How do you get a grip on a protein surface where greasy side chains lie right beside polar and charged ones? Covering the nonpolar parts releases water, but burying a polar group without a partner carries a cost. That was the problem posed by a HypC/HybG/HupF family hydrogenase formation chaperone from Clostridia, at a site spanning its amino terminus, strands and a helix.

The target sequence: MCVALPGRVVSVEGTTAAVDFQGNTVRAEAGLVRVKPGDQVLVHAGCILQVLSETEGRQLRELFEELEEIAGEGNS

The starting nanobody: QVQLQESGGGLVQAGDSLRLSCAASGRTSKIAEMGWFRQAPGKEREFVAGILTIVGFTHYADFVKGRFTISRDNVKNTVYLQMNSLKPEDTAVYYCAASYVMFLSYEPEYYNYWGQGTQVTVSS

This is the structural model for those sequences.
């Protein structure tokens, strides 16, 4: 995995967490940042980098929508 | 498109500090990551530092060892590289780069836009 992506913490087990990415749950290292179920997080290379505010989460989603427009046809 | 303009390069002595700036203009809302690379004569372009534009997360090449700091002015779409404790081996052309995607990569091919470069020369 090369792209940092926003997800939501589902559960925390020790130093790892299950993170949901639009219905796909994967495990990520949580040792760098304290997280709780329900938190929005940025994940890169299997590691949670930080907890996201609601504003940061929205801005990231908007950024990904713009990327789709650049990479192909783009949908309005 | 996006245009990147570096400034702040020059000739300094070993041990000095220097601050580089990179102003982004154009369609900047699509930029997800900005960073700095450098290229010394006869060497490949190498990653120095990167910053994610929305969340401010920073990452550095190992050789930096706390000597350089990347930062961003959230209002101006301008990124800075503060370089302290400069050494002759830091002599290079420094390039600003930007990516649409948060790859957090050290590899130049992951960056979509590049500045023209600014020369930094550190004499002993």
């Amino acid at each position: 995995m090369c792209v940092a992506l926003p997800g939501r913490v589902v559960s925390v087990e020790g130093t790892t967490a299950a993170v949901d990415f639009q219905g796909n749950t994967v495990r990520a290292e949580a040792g760098l940042v304290r997280v709780k179920p329900g938190d929005q997080v940025l994940v890169h290379a299997g590691c949670i980098l930080q907890v996201l505010s609601e504003t940061e989460g929205r801005q990231l989603r908007e950024l990904f929508e713009e990327l789709e427009e650049i990479a192909g046809e783009g949908n309005s | 498109q996006v245009q990147l303009q570096e400034s702040g390069g020059g000739l300094v002595q070993a041990g000095d500090s220097l601050r580089l700036s990179c102003a982004a203009s154009g369609r900047t809302s699509k930029i997800a990551e900005m960073g700095w690379f450098r290229q010394a004569p006869g060497k490949e372009r190498e990653f120095v530092a990167g910053i994610l534009t929305i969340v401010g997360f920073t990452h550095y090449a190992d050789f930096v060892k706390g000597r350089f700091t990347i930062s961003r002015d959230n209002v101006k779409n301008t990124v800075y590289l503060q370089m302290n404790s400069l050494k002759p081996e830091d002599t290079a052309v420094y390039y600003c780069a930007a990516s649409y995607v948060m790859f957090l990569s050290y590899e130049p091919e992951y960056y979509n836009y590049w500045g023209q470069g600014t020369q930094v020369t550190v004499s002993s």

All the structures and outcomes here were computed, and none was tested at the bench. Numbering runs sequentially along each chain, with no antibody scheme. Every change was made in the nanobody, and each mutant was built on the running best and compared with it.

We begin with Val55 to Ser in CDR2, plus Val101 to Trp, Met102 to Phe and Leu104 to Ser in CDR3. Val55 had rested on the target's Gln50 and Glu56, Val101 on Val3 and Leu67, Met102 on Ala4, Leu60 and Phe64, and Leu104 on His44. The mutant was expected to be a far weaker binder. It had no reliable placement on the target. Crowding by the new rings or lost packing at the serines could have been responsible.

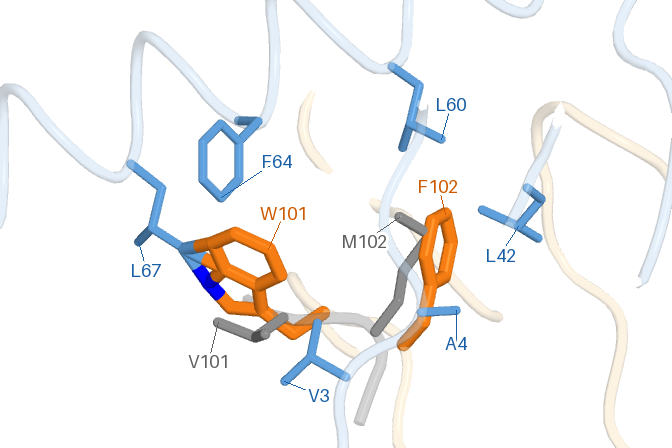
Met102 to Phe and Val101 to Trp near the target's Val3, Ala4, Phe64 and Leu67, with old side chains gray, new ones orange and target residues blue. Throughout, dashed lines are the polar contacts of just the one model drawn; the discussion ignores those that don't recur across predictions.

Next came Val55 to Thr alone, at the position lying against the target's Gln50 and Glu56. This was predicted to stabilize the complex greatly, and it became the running best. Threonine kept that packing and hydrogen-bonded to Gln50. The nanobody's Phe57 also reached Gln50, while its Tyr100 lost the target's Ile70. Threonine has nearly valine's shape with a hydroxyl replacing a methyl, so it probably satisfied a polar neighbor without spoiling the fit.

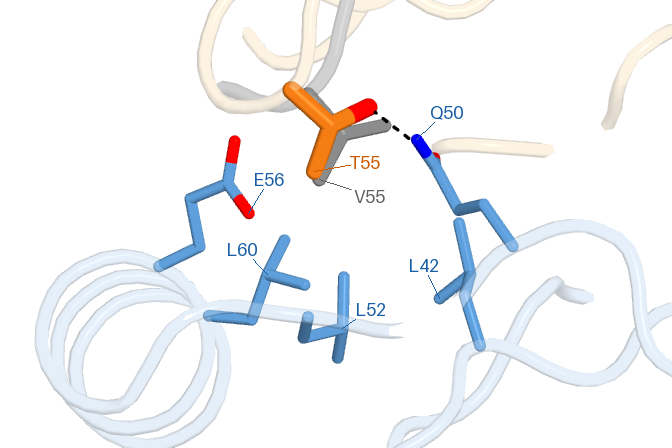
Val55 to Thr beside the target's Gln50 and Glu56.

The following mutant combined Lys30 to Arg, Thr55 to Val, Phe57 to Tyr and Val101 to Arg. Lys30 had touched the target's Ile70, Thr55 Gln50 and Glu56, Phe57 Leu49 and Gln50, and Val101 Val3 and Leu67. It was expected to be a weaker binder. Arg30 added Glu66, Val55 added Leu60 and Arg101 kept valine's partners, but the hydrogen bond to Gln50 vanished, and Tyr57 touched only Leu49. The missing hydroxyl at 55 was a likely contributor, as was a charge among nonpolar neighbors at 101.

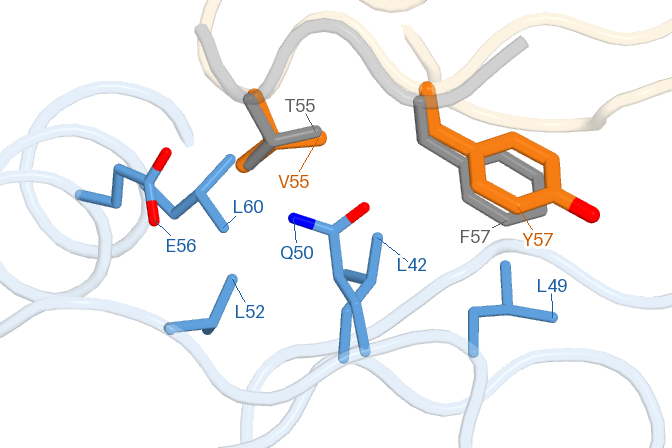
Thr55 to Val and Phe57 to Tyr near the target's Leu49, Gln50 and Glu56.

What about Lys30 to Arg by itself, where the CDR1 lysine lay on the target's Ile70? Predicted stability was essentially unchanged, and lysine stayed. Arginine kept Ile70 and formed a salt bridge with Glu66. Water may have competed well enough for both charges that pairing them gained little.

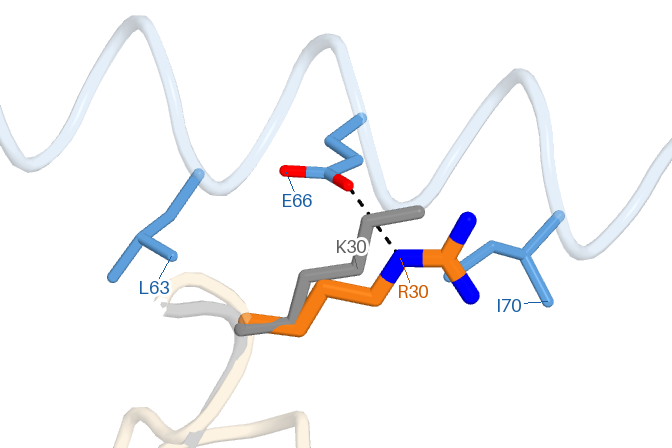
Lys30 to Arg by the target's Glu66 and Ile70.

Then came Phe57 to Tyr, Tyr100 to Arg and Glu107 to Ser. Phe57 had covered the target's Leu49 and Gln50, Tyr100 had grazed Leu67, and Glu107 had no lasting partner. The mutant was expected to bind about equally well and was set aside. Tyr57 kept the same partners, Arg100 brushed Leu67 and Ile70, and Ser107 stayed free. New contacts from the nanobody's Lys30 to Glu66 and Tyr110 to Met1 brought no evident net gain.

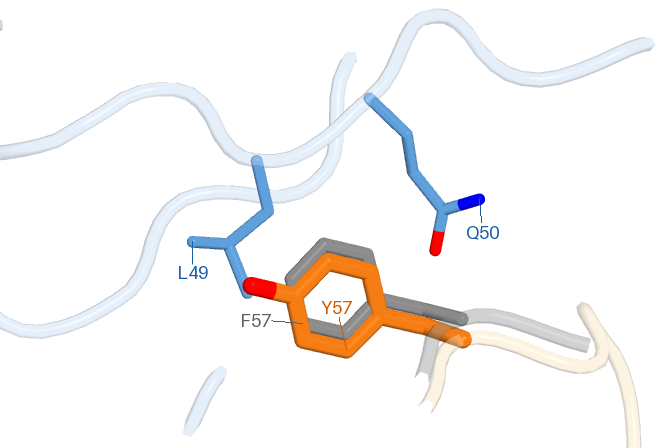
Phe57 to Tyr against the target's Leu49 and Gln50.

Another mutant carried Ile54 to Ser, Phe57 to Leu and Val101 to Ala. Ile54 had nestled against the target's helix at Glu56, Gln59, Leu60 and Leu63, with Phe57 on Leu49 and Gln50, and Val101 on Val3 and Leu67. These changes were predicted to destabilize the complex severely. No dependable binding geometry emerged. Each side chain had shrunk, which plausibly removed too much nonpolar surface at once.

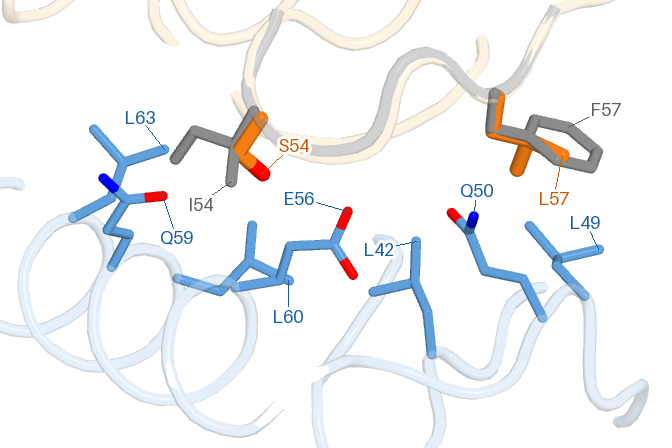
Ile54 to Ser and Phe57 to Leu, overlaid on the earlier design's pose near the target's Leu49, Leu60 and Leu63.

Thr55 to Val was then paired with Tyr100 to Arg and Met102 to Phe. Thr55 had hydrogen-bonded to the target's Gln50, Tyr100 had skimmed Leu67, and Met102 had lain on Leu60 and Phe64, its backbone hydrogen-bonded to Ala4's. A much weaker binder was expected. Its position on the target was uncertain. Val55 and Arg100 had each appeared in well-placed designs, so suspicion fell on Phe102, whose rigid ring might not fit where flexible methionine did.

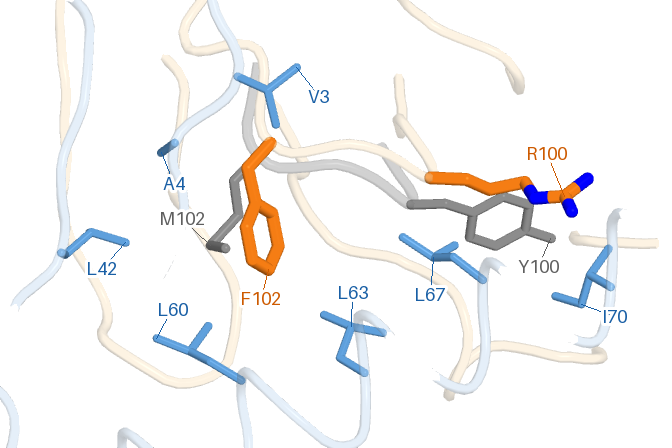
Met102 to Phe and Tyr100 to Arg near the target's Ala4, Leu60 and Leu67.

Now consider Ser29 to Gly, Thr55 to Ile and Phe57 to Leu. Ser29 had just brushed the target's Leu63, while Thr55 and Phe57 flanked Gln50, the ring also covering Leu49. The prediction was a greatly destabilized complex. With no trustworthy structure to inspect, the cause stayed open, although losing both the hydroxyl and the ring beside Gln50 seemed a reasonable guess.

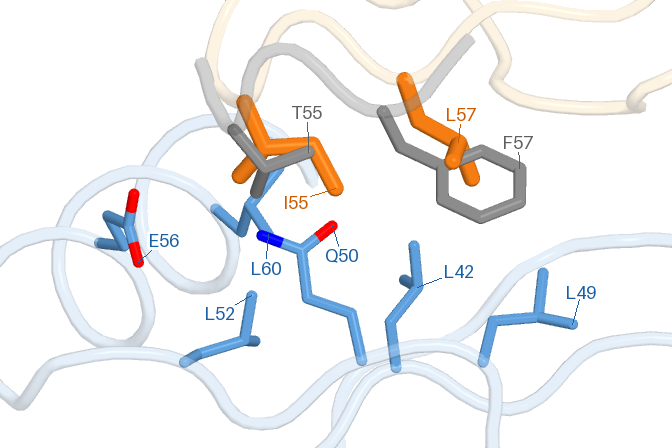
Thr55 to Ile and Phe57 to Leu near the target's Leu49 and Gln50.

Lys30 to Arg returned alongside Thr53 to Val and Val101 to Leu. Lys30 had touched the target's Ile70, Thr53 nothing consistently, and Val101 Val3 and Leu67. This mutant was expected to be a stronger binder and became the running best. Arg30 lay on Glu66 and Ile70, Val53 had no steady partner, Leu101 packed only on Val3, and the nanobody's Tyr110 met Met1. Since Arg30 alone had been neutral, the other changes probably mattered, though the contacts did not show how.

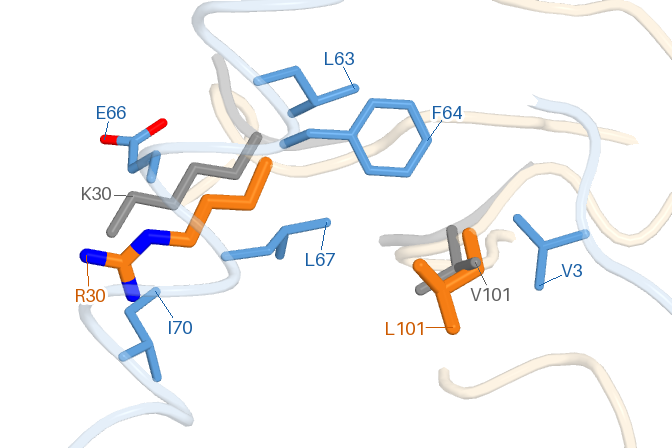
Lys30 to Arg and Val101 to Leu near the target's Val3, Glu66, Leu67 and Ile70.

Onto that went Ala32 to Gly, Phe57 to Tyr, Tyr100 to Arg and Tyr106 to Pro. Ala32 had grazed the target's Leu63, Phe57 had covered Leu49 and Gln50, Tyr100 had rested on Leu67, and Tyr106 had no regular contact. Together they were predicted to stabilize the complex, and all were carried forward in the running best. Each new residue kept its predecessor's partners, leaving the gain unexplained. Glycine and proline might have helped the loops adopt a suitable shape, but neither was tried alone.

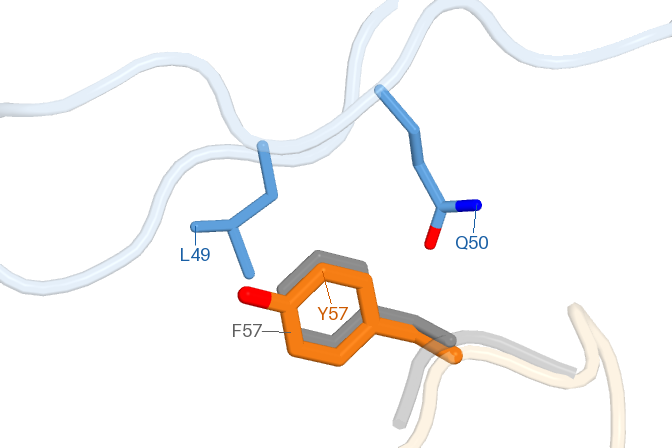
Phe57 to Tyr over the target's Leu49 and Gln50.

The next changes were Ser29 to Arg, Ile54 to Val and Phe103 to Asp. Ser29 had skimmed the target's Leu63 and Glu66, Ile54 had spanned the helix from Glu56 to Leu63, and Phe103 had covered Met1 and Val3. The mutant was expected to be a far weaker binder. Arg29 made a salt bridge with Glu66, but Val54 fell short of Leu63, and the nanobody's Leu101 lost a contact it had acquired with Leu67. Asp103 retained only the backbone hydrogen bond to His44. The lost packing apparently outweighed the new charge pair.

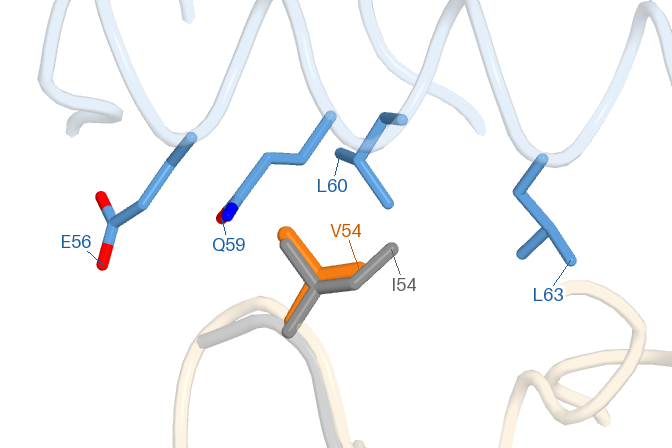
Ile54 to Val against the target's Glu56, Gln59, Leu60 and Leu63.

After that came Thr55 to Ser, Tyr57 to Phe, Arg100 to Ile and Leu104 to Met. Thr55 had touched the target's Gln50 and Glu56, Tyr57 Leu49 and Gln50, Arg100 Leu67, and Leu104 His44. Strong destabilization was predicted. Ser55 kept the hydrogen bond but lost threonine's packing, Ile100 only grazed Leu67, and the nanobody's Leu101 let go of it. Phe57 held its partners, and Met104 added Leu49. Threonine's methyl may therefore have mattered too, though the other changes clouded that inference.

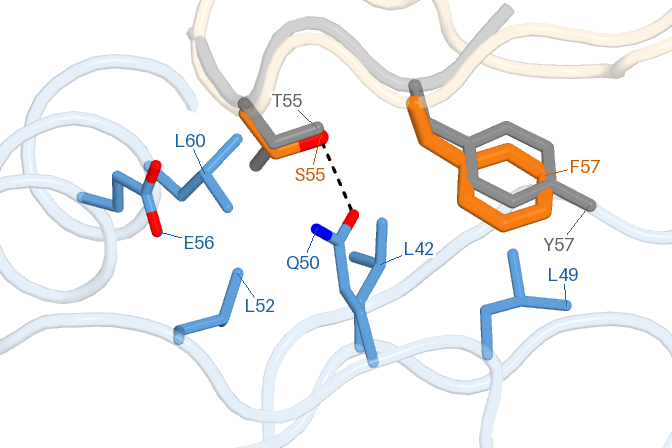
Thr55 to Ser and Tyr57 to Phe near the target's Leu49, Gln50 and Glu56.

Phe103 to His altered just the ring that covered the target's Met1 and Val3. The complex was predicted to be about as stable as before, so phenylalanine remained. Histidine kept Met1 and the backbone bond to His44, lost Val3, and hydrogen-bonded to the backbone of Cys2. The polar gain seemed to offset the nonpolar loss.

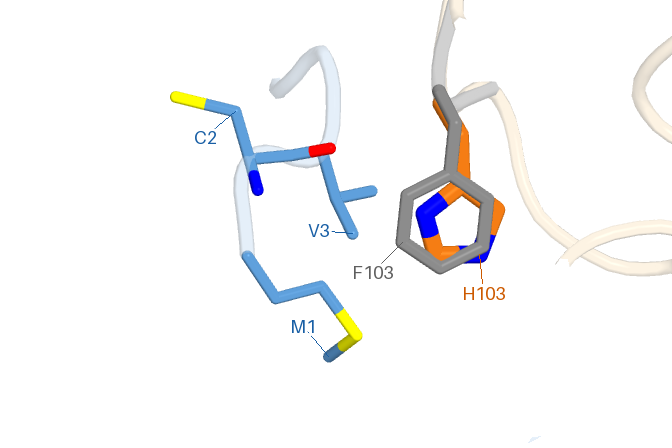
Phe103 to His by the target's Met1, Cys2 and Val3.

Take next Thr55 to Asn, Tyr57 to Met and Leu104 to Asp. Thr55 had engaged the target's Gln50 and Glu56, Tyr57 Leu49 and Gln50, and Leu104 His44. A much weaker binder was the expectation. It could not be positioned with any certainty. Losing threonine's shape, removing the ring or burying a carboxylate could each have contributed.

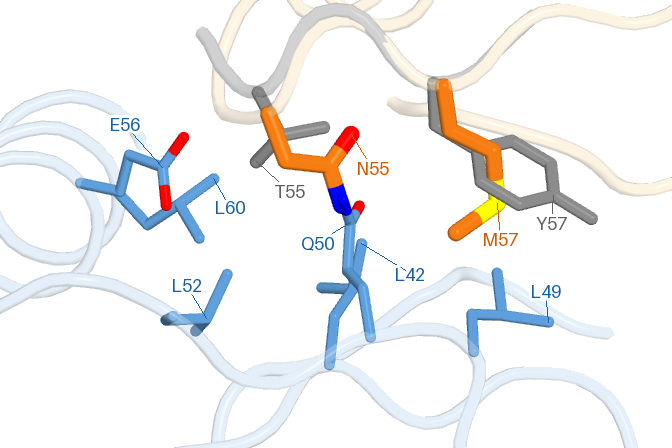
Thr55 to Asn and Tyr57 to Met, overlaid on the earlier design's pose near the target's Leu49, Gln50 and Glu56.

Ser29 to Ala removed a hydroxyl from a residue in glancing contact with the target's Leu63 and Glu66. Predicted stability hardly moved, and serine was retained. Alanine brushed the same residues, suggesting that the hydroxyl had contributed little.

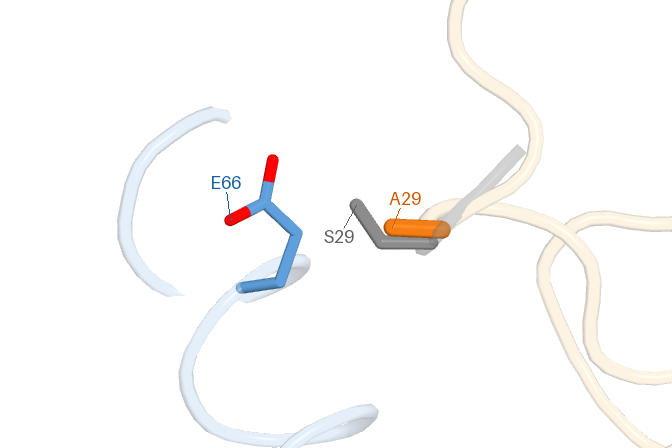
Ser29 to Ala near the target's Glu66.

A further mutant joined Thr55 to Pro, Phe103 to Leu and Tyr110 to Asp. Thr55 had hydrogen-bonded to the target's Gln50, Phe103 had covered Met1 and Val3, and Tyr110 had leaned on Met1. This was predicted to destabilize the complex greatly. Proline added packing on Leu42 and Leu52 but lost the hydrogen bond, Leu103 kept its partners, and Asp110 scarcely reached Met1. The nanobody's Ile54, Tyr57 and Arg100 each lost contact with a partner, perhaps because proline distorted CDR2 and shifted the fit.

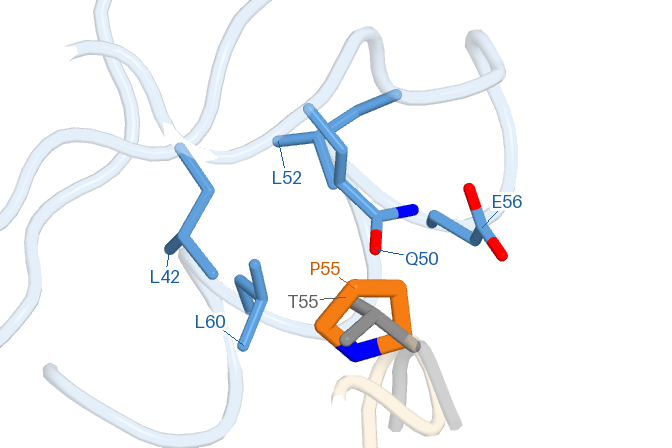
Thr55 to Pro among the target's Leu42, Gln50, Leu52 and Glu56.

Gly32 to Tyr placed a ring where the nanobody had only skimmed the target's Leu63. The mutant was expected to be a far weaker binder. Tyrosine did pack on Leu63, but the nanobody's Arg30, Arg100 and Leu101 lost the target's Ile70, Leu67 and Val3, respectively. The ring probably acted as a wedge in a space suited to glycine or alanine.

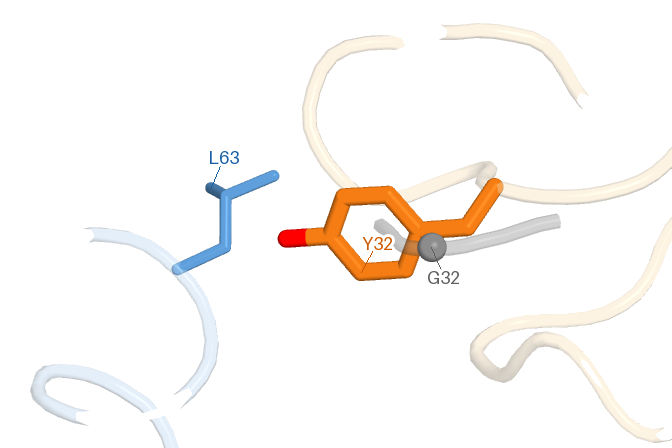
Gly32 to Tyr beside the target's Leu63.

Ile54 to Leu moved a branch point in the side chain lying on the target's Glu56, Gln59, Leu60 and Leu63. The change was predicted to destabilize the complex. Leucine lost Glu56 and kept the rest. As their sizes match, isoleucine's branching near the backbone probably gave the better fit.

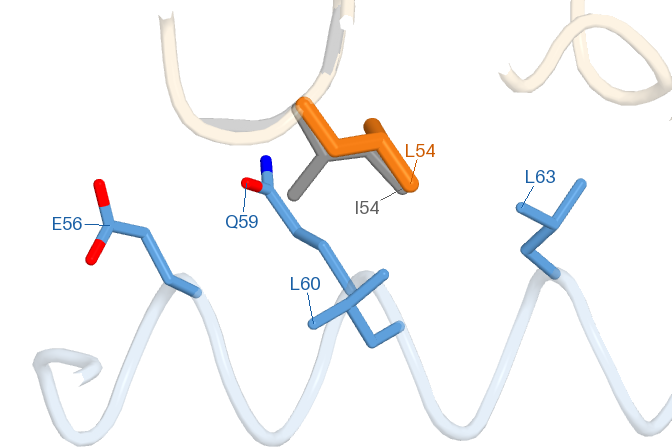
Ile54 to Leu against the target's Glu56, Gln59, Leu60 and Leu63.

The best design overall thus carried Lys30 to Arg, Ala32 to Gly, Thr53 to Val, Val55 to Thr, Phe57 to Tyr, Tyr100 to Arg, Val101 to Leu and Tyr106 to Pro. It had a confidently modelled interface and was expected to be a far stronger binder than the starting nanobody.

Its sequence: QVQLQESGGGLVQAGDSLRLSCAASGRTSRIGEMGWFRQAPGKEREFVAGILVITGYTHYADFVKGRFTISRDNVKNTVYLQMNSLKPEDTAVYYCAASRLMFLSPEPEYYNYWGQGTQVTVSS

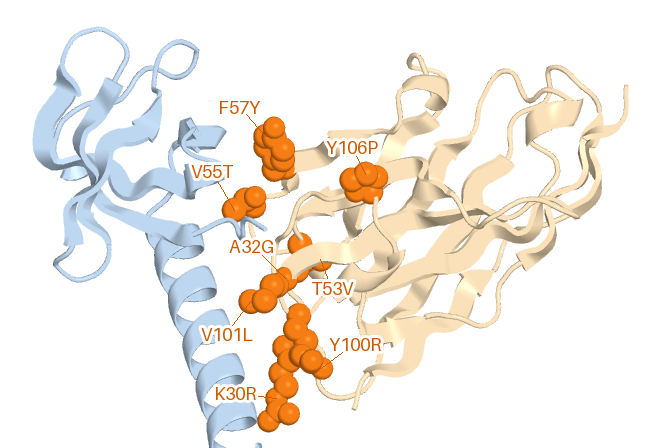
The final complex, with the target pale blue, the nanobody pale orange and side chains that differ from the start as orange spheres.

So what did this target want? In CDR2, the predictions favored isoleucine at 54 against the target's helix, threonine at 55 to pack and hydrogen-bond at Gln50, and an aromatic ring at 57 over Leu49. In CDR3, they favored nonpolar side chains: Leu101 on the target's Val3, Phe64 and Leu67, Met102 on Leu60 and Phe64 with its backbone bonded to Ala4, and Leu104 on His44. Phenylalanine or histidine served at 103, by the target's Met1, which the nanobody's Tyr110 also touched. Arginine was accommodated at 30 and 100, although salt bridges to the target's Glu66 showed no clear benefit.

The predictions argued most directly against bulk at 32, leucine at 54 and giving up threonine at 55. Less certainly, because the changes came in groups, they disfavored smaller residues at 54, losing the ring at 57, phenylalanine at 102, and aspartate at 103, 104 or 110.